The target was a nodulation protein from Hyphomicrobiales, or possibly one domain of it: MGEDANAAIRRFPDRSRAISDLFARDEGFRDMCTDFATAEAELQRWRASEDPRRERRIDEYLVLVEDLAVEIANTLDATSFAPFSK

The starting binder was an antibody Fv: VH: EVQLVESGGGLVQPGGSLRLSCAASGFKFESHMMNWVRQAPGKGLEWVGEILSKRRGGTTHYAESVKGRFTISRDDSKNSLYLQMNSLKTEDTAVYYCARNLPPGRKTRPHNYGLDPWGQGTTVTVSS VL: DIVMTQTPLSLSVTPGQPASISCKSSQSLLLADDFYLLNWVLQKPGQSPQRLIYEASNRDSGVPDRFSGSGSGTDFTLKISRVEAEDVGVYYCMQSYDLYTFGQGTKLEIK

Here is the predicted structure of the unmutated complex.
């Protein structure tokens, strides 16, 4: 649980400092990163599963993971020249 | 805005065939599972089948009532979903809806999953 | 297949009075933590179905707060605290846990 930003950093390794900085100061961004890490963990769990529903679940979690990745990237882009959003 | 528009319904005799189309816009169609749902006159909703995204092989699943007779396909380059209906029976008379699957919600805040949106429907009448 | 059973199948309600619809599934709809893959769908007369409630208890955008969903496991309830004329239609519960199945529908009418 303590490394909720790590999933986002693995996805965007060239933005790791921006992710770490924003993670430290922005609660909404921490939530995005937590949701992303949770969605990726669920995706991996279903990929490893023998449950007959696994293909449907993988397909569903791929959408959620990609939507969250886009949200994270957009948030990082929006704060490039404005480190505090108010 | 997200839109789904069905077409291709009509009157057909038992044993006949018909192909329905669903045109999608306003979202990344190729990423989503898509569904067909039908409603017989005066009756409730019945799921017909689904097709997964091409990244998961475009695998299809069908309700037992239509297995072997109906085929779902998709053309991601045209943002289109299809339902090929063969060996039609009077029991297949219904309004046919397409619907987008949305994934399960996020952990930290509620968001929005299940079948949404639905198209306006297209009517299929199977009658001798 | 997961069987969804709704009760009642029909309601006739005086405007301003509460309504309650039960939905029972043949197996648990729990995906993870507190996420139940149970939706409520409303079909107003002459219209396409539209979602009201997702994940058992979350109102879709634009749904009035007089609608509330609750339940867990296999037992779910939709409540309308004060029925209005615009609420007429057929209400379906739907599971998305394993493929999709719908309850039989509950027709809500105004007395």
């Amino acid at each position: 649980m303590g490394e909720d930003a790590n999933a986002a950093i693995r996805r965007f390794p060239d933005r790791s400092r921006a992710i770490s900085d924003l993670f430290a100061r922005d609660e909404g961004f921490r939530d995005m990163c937590t949701d992303f890490a949770t969605a990726e963990a669920e995706l991996q769990r279903w990929r490893a599963s023998e449950d007959p529903r696994r293909e449907r679940r993988i397909d569903e979690y791929l959408v959620l993971v990609e939507d969250l990745a886009v949200e994270i990237a957009n948030t990082l882009d929006a704060t490039s020249f404005a480190p505090f959003s108010k | 805005e997200v839109q789904l528009v069905e077409s291709g319904g009509g009157l057909v005799q038992p044993g006949g065939s018909l192909r329905l189309s669903c045109a999608a816009s306003g979202f990344k169609f190729e990423s989503h599972m898509m569904n067909w749902v039908r409603q017989a006159p005066g009756k409730g909703l019945e799921w017909v089948g689904e097709i997964l995204s091409k990244r998961r092989g475009g695998t299809t699943h069908y309700a037992e009532s239509v297995k072997g007779r109906f085929t779902i396909s998709r053309d991601d380059s045209k943002n289109s979903l299809y339902l090929q209906m063969n060996s039609l029976k009077t029991e297949d008379t219904a309004v046919y809806y397409c619907a987008r699957n949305l994934p399960p919600g996020r952990k930290t805040r509620p968001h929005n999953y299940g079948l949404d949106p639905w198209g306006q429907g297209t009517t299929v009448t199977v009658s001798s | 297949d997961i069987v969804m059973t709704q009760t009642p199948l029909s309601l006739s309600v005086t405007p301003g009075q509460p309504a309650s619809i039960s939905c029972k599934s043949s197996q648990s709809l729990l995906l993870a933590d507190d996420f139940y893959l149970l939706n409520w769908v409303l079909q107003k007369p002459g219209q396409s179905p539209q979602r009201l409630i997702y994940e058992a208890s979350n109102r879709d955008s634009g749904v009035p707060d007089r609608f509330s969903g609750s339940g867990s496991g296999t037992d779910f309830t939709l409540k309308i605290s004060r029925v209005e004329a615009e609420d007429v239609g057929v209400y379906y519960c739907m599971q998305s846990y394993d493929l999709y199945t719908f309850g039989q529908g509950t027709k809500l009418e105004i007395k």

The site was a largely helical surface where the acidic Asp35, Glu55, Asp59 and Glu60 lay alongside the basic Arg53, Arg56 and Arg57. Target residues carry no prefix here, while H: and L: mark the binder's heavy and light chains, each numbered sequentially. All structures and binding outcomes came from computation, not measurement.

The first design combined H:Arg55→Asn with L:Leu37→Asp. In CDR-H2, the arginine had formed a salt bridge with Asp59, hydrogen-bonded to its backbone and rested against Leu62; the CDR-L1 leucine had grazed Arg57. Predicted binding was far weaker, and the starting Fv remained the running best. No reliable pose emerged, but shedding a positive charge while adding a negative one may have suited this acidic site poorly.

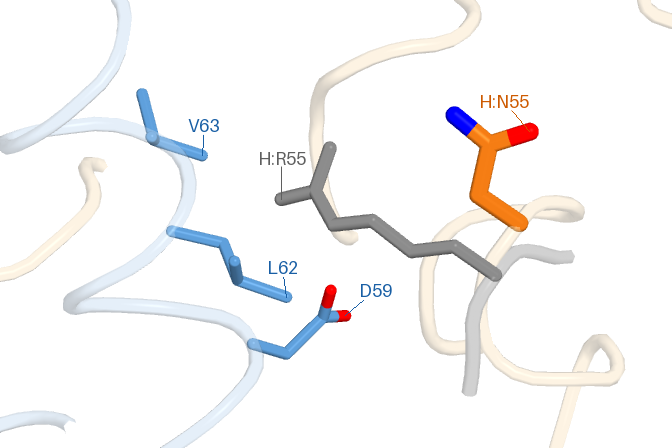
H:Arg55→Asn is overlaid near Asp59, Leu62 and Val63, with the old side chain gray, the new one orange and the target blue. Each close-up shows one of several predicted models, with close polar atoms joined by dashes; the text goes by what most predictions agree on, which may be fewer bonds.

Next came H:Pro104→Lys and H:Lys107→Ser in CDR-H3. The proline had sat against Glu60 and Tyr61, while the lysine touched Thr38 and hydrogen-bonded through its backbone to Asp35. The calculation strongly disfavored the pair and could not place the binder confidently. Removing proline's ring may have loosened the loop.

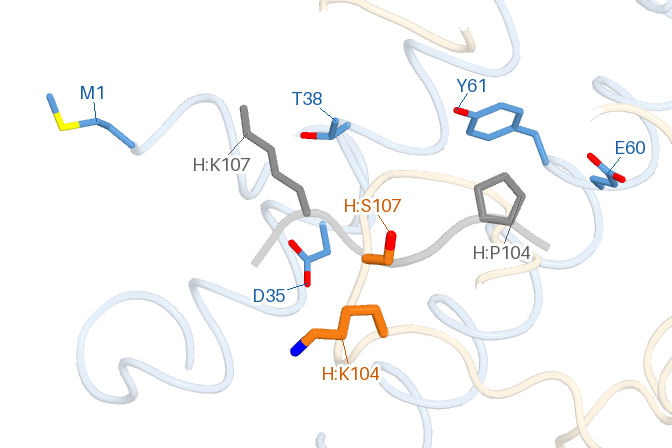
H:Pro104→Lys and H:Lys107→Ser appear with Asp35, Thr38, Glu60 and Tyr61.

The third design paired H:Arg55→Tyr, at the Asp59 and Leu62 contact, with H:Thr108→Ala. That CDR-H3 threonine had nestled against Asp31, Thr34 and Asp35, hydrogen-bonding to Asp35 through side chain and backbone. The design underperformed in silico. Its pose was uncertain, though losing either polar side-chain contact could have contributed.

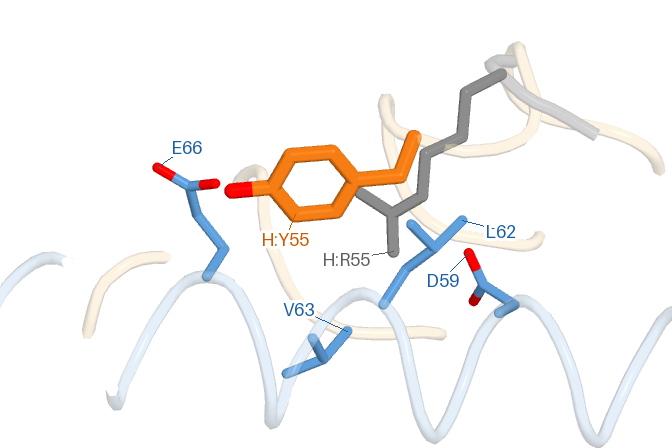
H:Arg55→Tyr is shown beside Asp59, Leu62, Val63 and Glu66.

H:Arg106→His was then joined by H:Thr108→Ser, both at positions facing Asp35. The arginine had formed salt bridges with Asp35 and Glu71 and leaned on Leu68. This was expected to be a weaker binder. With no dependable pose, the explanation stayed tentative: histidine is shorter and mostly neutral, and serine lacks threonine's methyl group.

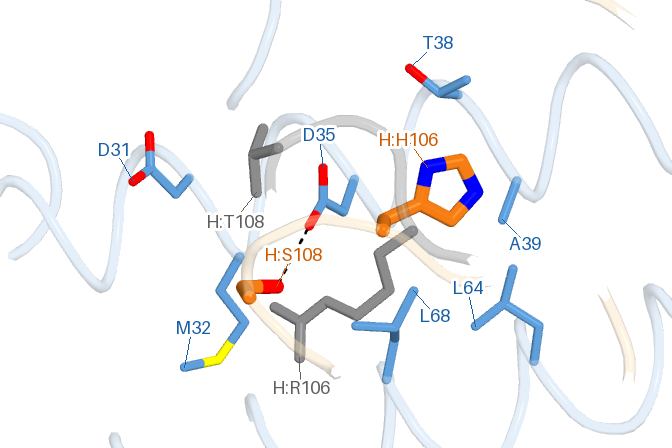
H:Arg106→His and H:Thr108→Ser appear near Asp31, Asp35, Thr38 and Leu68.

The fifth design carried H:Ser31→Tyr and H:Arg56→Asp. The CDR-H1 serine had brushed Asp59 and Val63; the CDR-H2 arginine had paired with Glu55 and lain against Ile58 and Asp59. The combination was computed to be highly unfavorable. The geometry was unresolved, but an aspartate beside Glu55 and Asp59 would plausibly have been repelled.

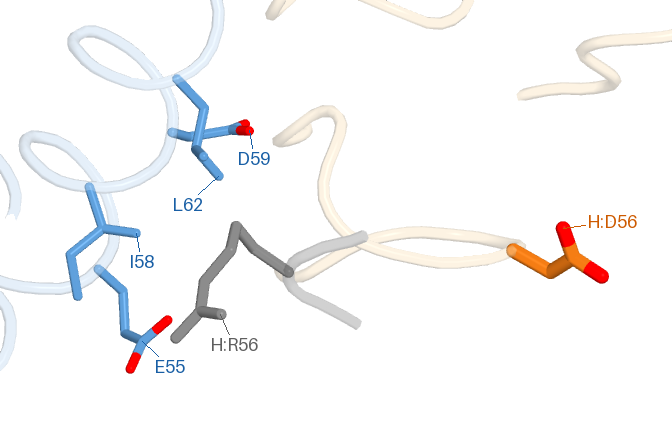
H:Arg56→Asp is overlaid beside Glu55, Ile58, Asp59 and Leu62.

H:Pro104→Leu and H:Thr108→Glu replaced the proline against Glu60 and Tyr61 and the threonine bonded to Asp35. Predicted binding fell far below that of the starting Fv. No trustworthy pose was found; a more flexible loop and repulsion from Asp35 were both possible causes.

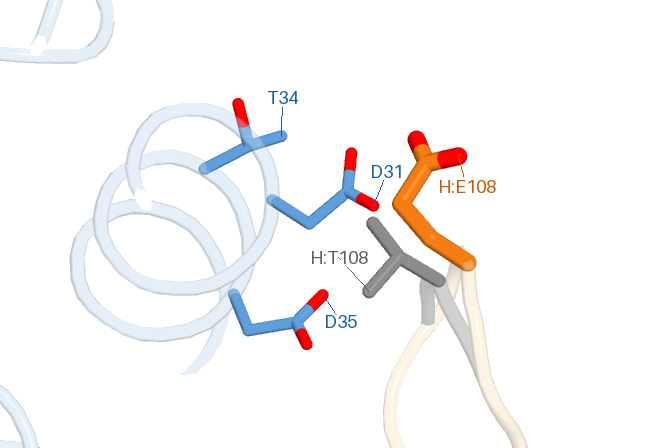
H:Thr108→Glu is shown with Asp31, Thr34 and Asp35.

The seventh design introduced H:Asn101→Tyr in CDR-H3 and L:Leu99→His in CDR-L3. The asparagine had hydrogen-bonded to Glu60, while the leucine had scarcely reached the target's Arg56. The pair was disfavored by the calculation. Its contacts could not be assigned, though a bulky ring may have fitted poorly in place of a small amide.

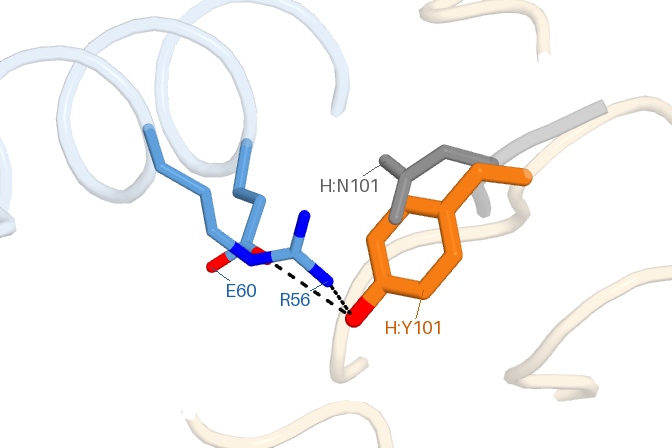
H:Asn101→Tyr appears with the target's Arg56 and Glu60.

H:Asn101→Lys changed the same Glu60 partner, now alongside H:Met33→Gly. The CDR-H1 methionine had stretched across the target's Arg56, Asp59 and Glu60. This design underperformed badly in silico and gave no credible pose. Glycine probably removed useful packing, and lysine, despite its complementary charge, may have been too long.

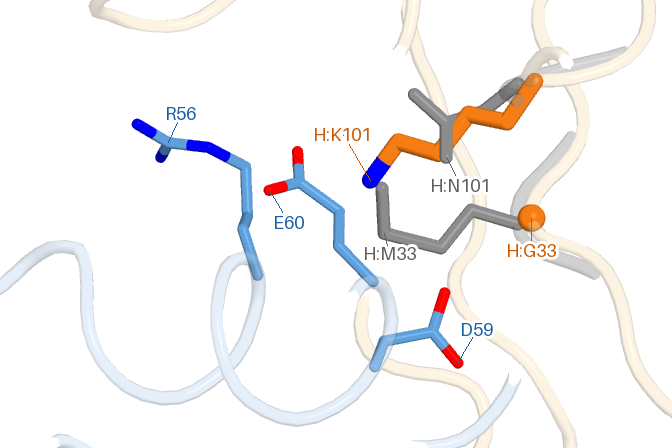
H:Asn101→Lys and H:Met33→Gly are drawn with the target's Arg56, Asp59 and Glu60.

In the ninth design, H:Arg56→Leu replaced the partner of Glu55, Ile58 and Asp59, and H:Gly105→Ser altered a CDR-H3 residue that had skimmed Leu64. Predicted binding was weaker. The pose was doubtful, but leucine could offer the nearby acids no side-chain hydrogen bond, and serine might have restricted the loop's shape.

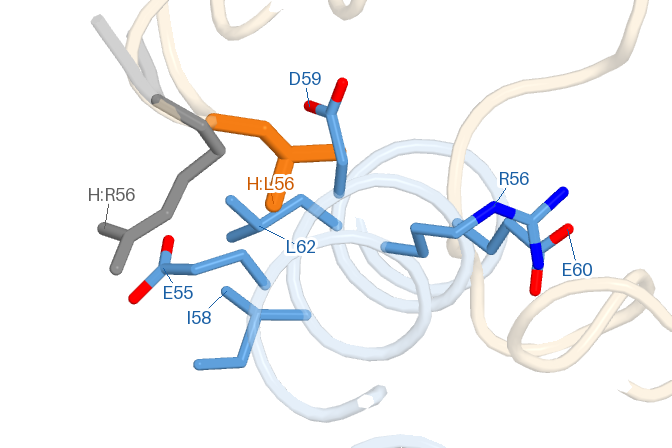
H:Arg56→Leu is overlaid near Glu55, Ile58, Asp59 and Leu62.

Then came H:Leu52→Asn with H:Thr108→Leu. The CDR-H2 leucine had covered the target's Glu55, Arg56 and Asp59, and the threonine had bonded to Asp35. The result was expected to be a much weaker binder. It could not be placed with confidence; lost packing at one position or a lost hydroxyl at the other might have been responsible.

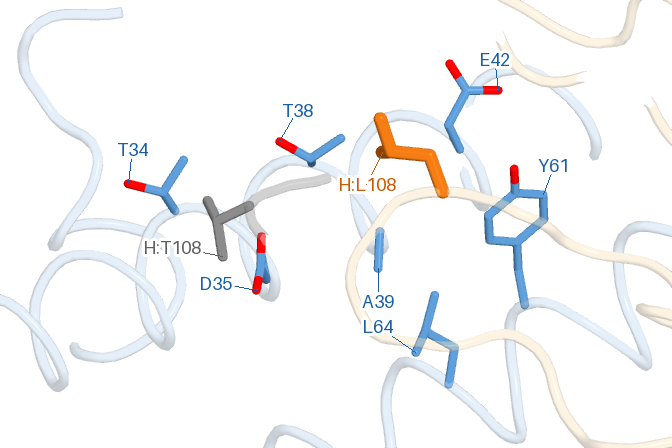
H:Thr108→Leu is overlaid near Thr34, Asp35 and Thr38.

The eleventh design, still built on the starting Fv, combined H:His32→Tyr in CDR-H1 with H:Gly105→Ser. The old residues had only glanced off Val63 and Leu64, respectively. The calculation strongly disfavored it. No reliable pose emerged, and such faint original contacts did not explain so large a loss.

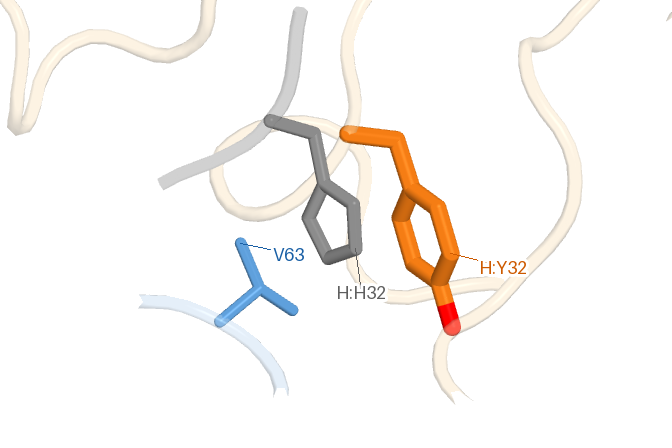
H:His32→Tyr is shown beside Val63.

H:Arg56→Thr was next paired with L:Asp33→Glu. The arginine had made the salt bridge to Glu55, whereas the CDR-L1 aspartate had no consistent target contact. This design outperformed the starting Fv in silico and became the running best.

H:Thr56 lay against Glu55 and Asp59 and hydrogen-bonded to Asp59, while L:Glu33 found no steady partner. H:Arg55 traded its bonds to Asp59 for a salt bridge with Glu66, H:Thr59 gained a hydrogen bond to Glu55, and the L:Ser96 backbone bonded to the target's Arg56. H:Pro103 lost its contact with Glu60. A small hydrogen-bond donor may have suited these acids better than arginine, aspartate or leucine, although neither mutation was tested alone.

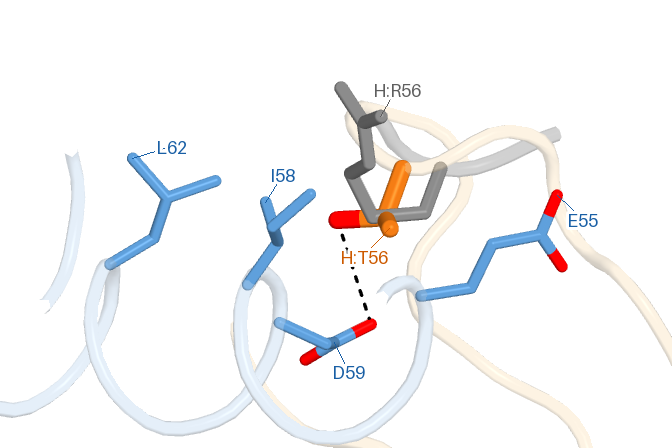
H:Arg56→Thr appears with Glu55, Ile58, Asp59 and Leu62.

Onto that background went H:Arg109→Tyr and L:Leu31→Asp. The CDR-H3 arginine had brushed Met32 and Asp35, and the CDR-L1 leucine had rested on Arg57. Predicted binding was stronger, and both mutations joined the running best.

L:Asp31 formed salt bridges with Arg53 and Arg57, whereas H:Tyr109 only grazed Asp35. Charge pairing was therefore the likelier explanation, though it was not isolated. Elsewhere, H:Arg106 gained Thr38 but lost Leu68 and Glu71, the L:Ser96 bond disappeared, and L:Glu33 came against the like-charged Glu42.

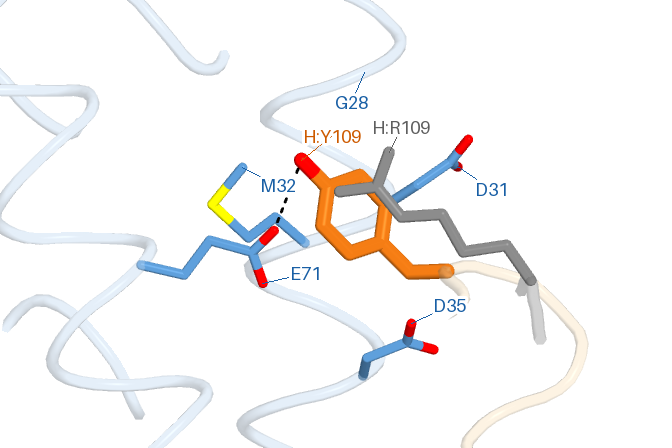
H:Arg109→Tyr is drawn with the target's Asp31, Met32, Asp35 and Glu71.

The fourteenth design added H:His111→Arg and L:Tyr100→Phe. The CDR-H3 histidine had no lasting contact, and the CDR-L3 tyrosine by then only skimmed the target's Arg56. Predicted binding was essentially unchanged, so neither mutation was kept. H:Arg111 formed a salt bridge with Asp67, L:Phe100 still skimmed Arg56, and H:Arg106 lost Thr38. The new bridge may have barely repaid the cost of taking its charges out of water.

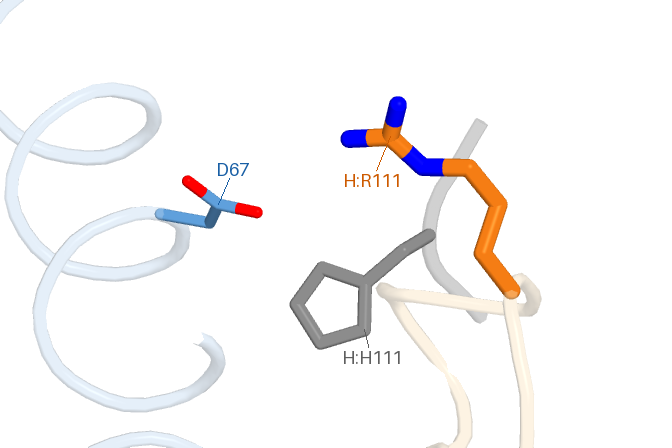
H:His111→Arg is overlaid beside Asp67.

H:His32→Tyr and H:Thr108→Ser were then tried together. In the running best, the histidine had sat against Val63 and the threonine had hydrogen-bonded to Asp35. The pair was computed to be unfavorable and was dropped. Tyrosine kept the Val63 contact, but serine had no steady hold on the target, suggesting that threonine's methyl group helped orient its hydroxyl.

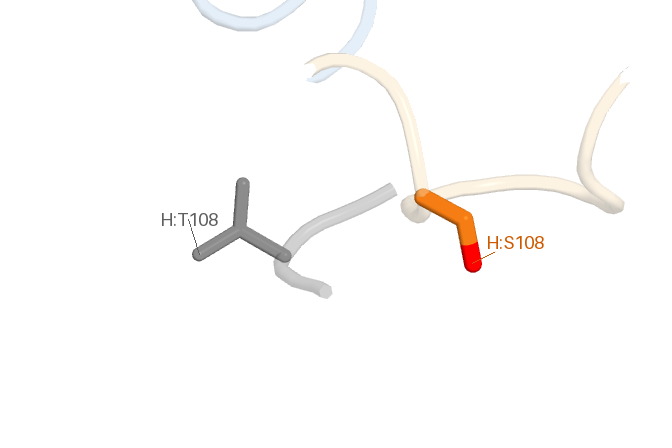
H:Thr108→Ser is overlaid with no target residue near enough to draw.

The overall best was thus the thirteenth design, carrying H:Arg56→Thr, H:Arg109→Tyr, L:Leu31→Asp and L:Asp33→Glu. It was expected to be a far stronger binder than the starting Fv, with an interface modelled at moderate confidence.

Its sequence was: VH: EVQLVESGGGLVQPGGSLRLSCAASGFKFESHMMNWVRQAPGKGLEWVGEILSKRTGGTTHYAESVKGRFTISRDDSKNSLYLQMNSLKTEDTAVYYCARNLPPGRKTYPHNYGLDPWGQGTTVTVSS VL: DIVMTQTPLSLSVTPGQPASISCKSSQSLLDAEDFYLLNWVLQKPGQSPQRLIYEASNRDSGVPDRFSGSGSGTDFTLKISRVEAEDVGVYYCMQSYDLYTFGQGTKLEIK

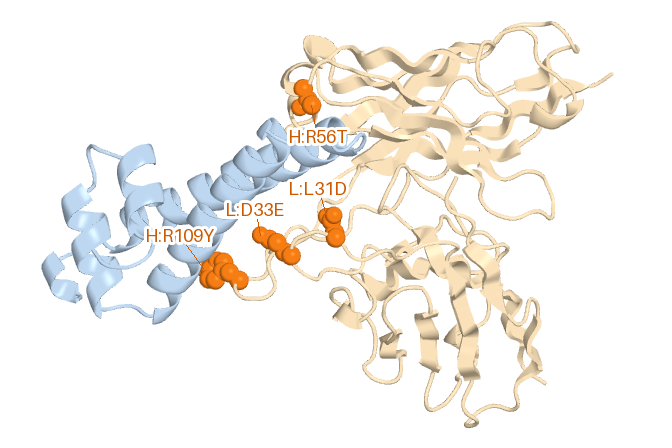
The whole complex shows the target in pale blue, the binder in pale orange and the mutated side chains as orange spheres.

The predictions favored a binder that matched this surface patch by patch. At the center, the hydrophobic H:Met33 and H:Leu52 covered the helix around the target's Arg56, which paired with H:Glu50. Small polar side chains met the acids: H:Ser53 and H:Thr56 at Asp59, H:Thr59 at Glu55, and H:Asn101 at Glu60. H:Pro103 and H:Pro104 supplied rigid packing against Glu60, while H:Arg106 and H:Thr108 held Asp35. The basic patch of Arg53 and Arg57 was served by the acidic L:Asp31 and by hydrogen bonds from L:Tyr97.

Because mutations came in pairs, the warnings were less certain for any single position. Still, every design that replaced H:Thr108, H:Asn101, H:Pro104 or H:Arg55 was disfavored, as was every one containing H:His32→Tyr or H:Gly105→Ser. The predictions argued against stripping the central packing or putting acids or leucine where donors met Asp35 and Asp59. They favored compact hydrogen-bond donors there, with negative charge directed toward the target's arginines.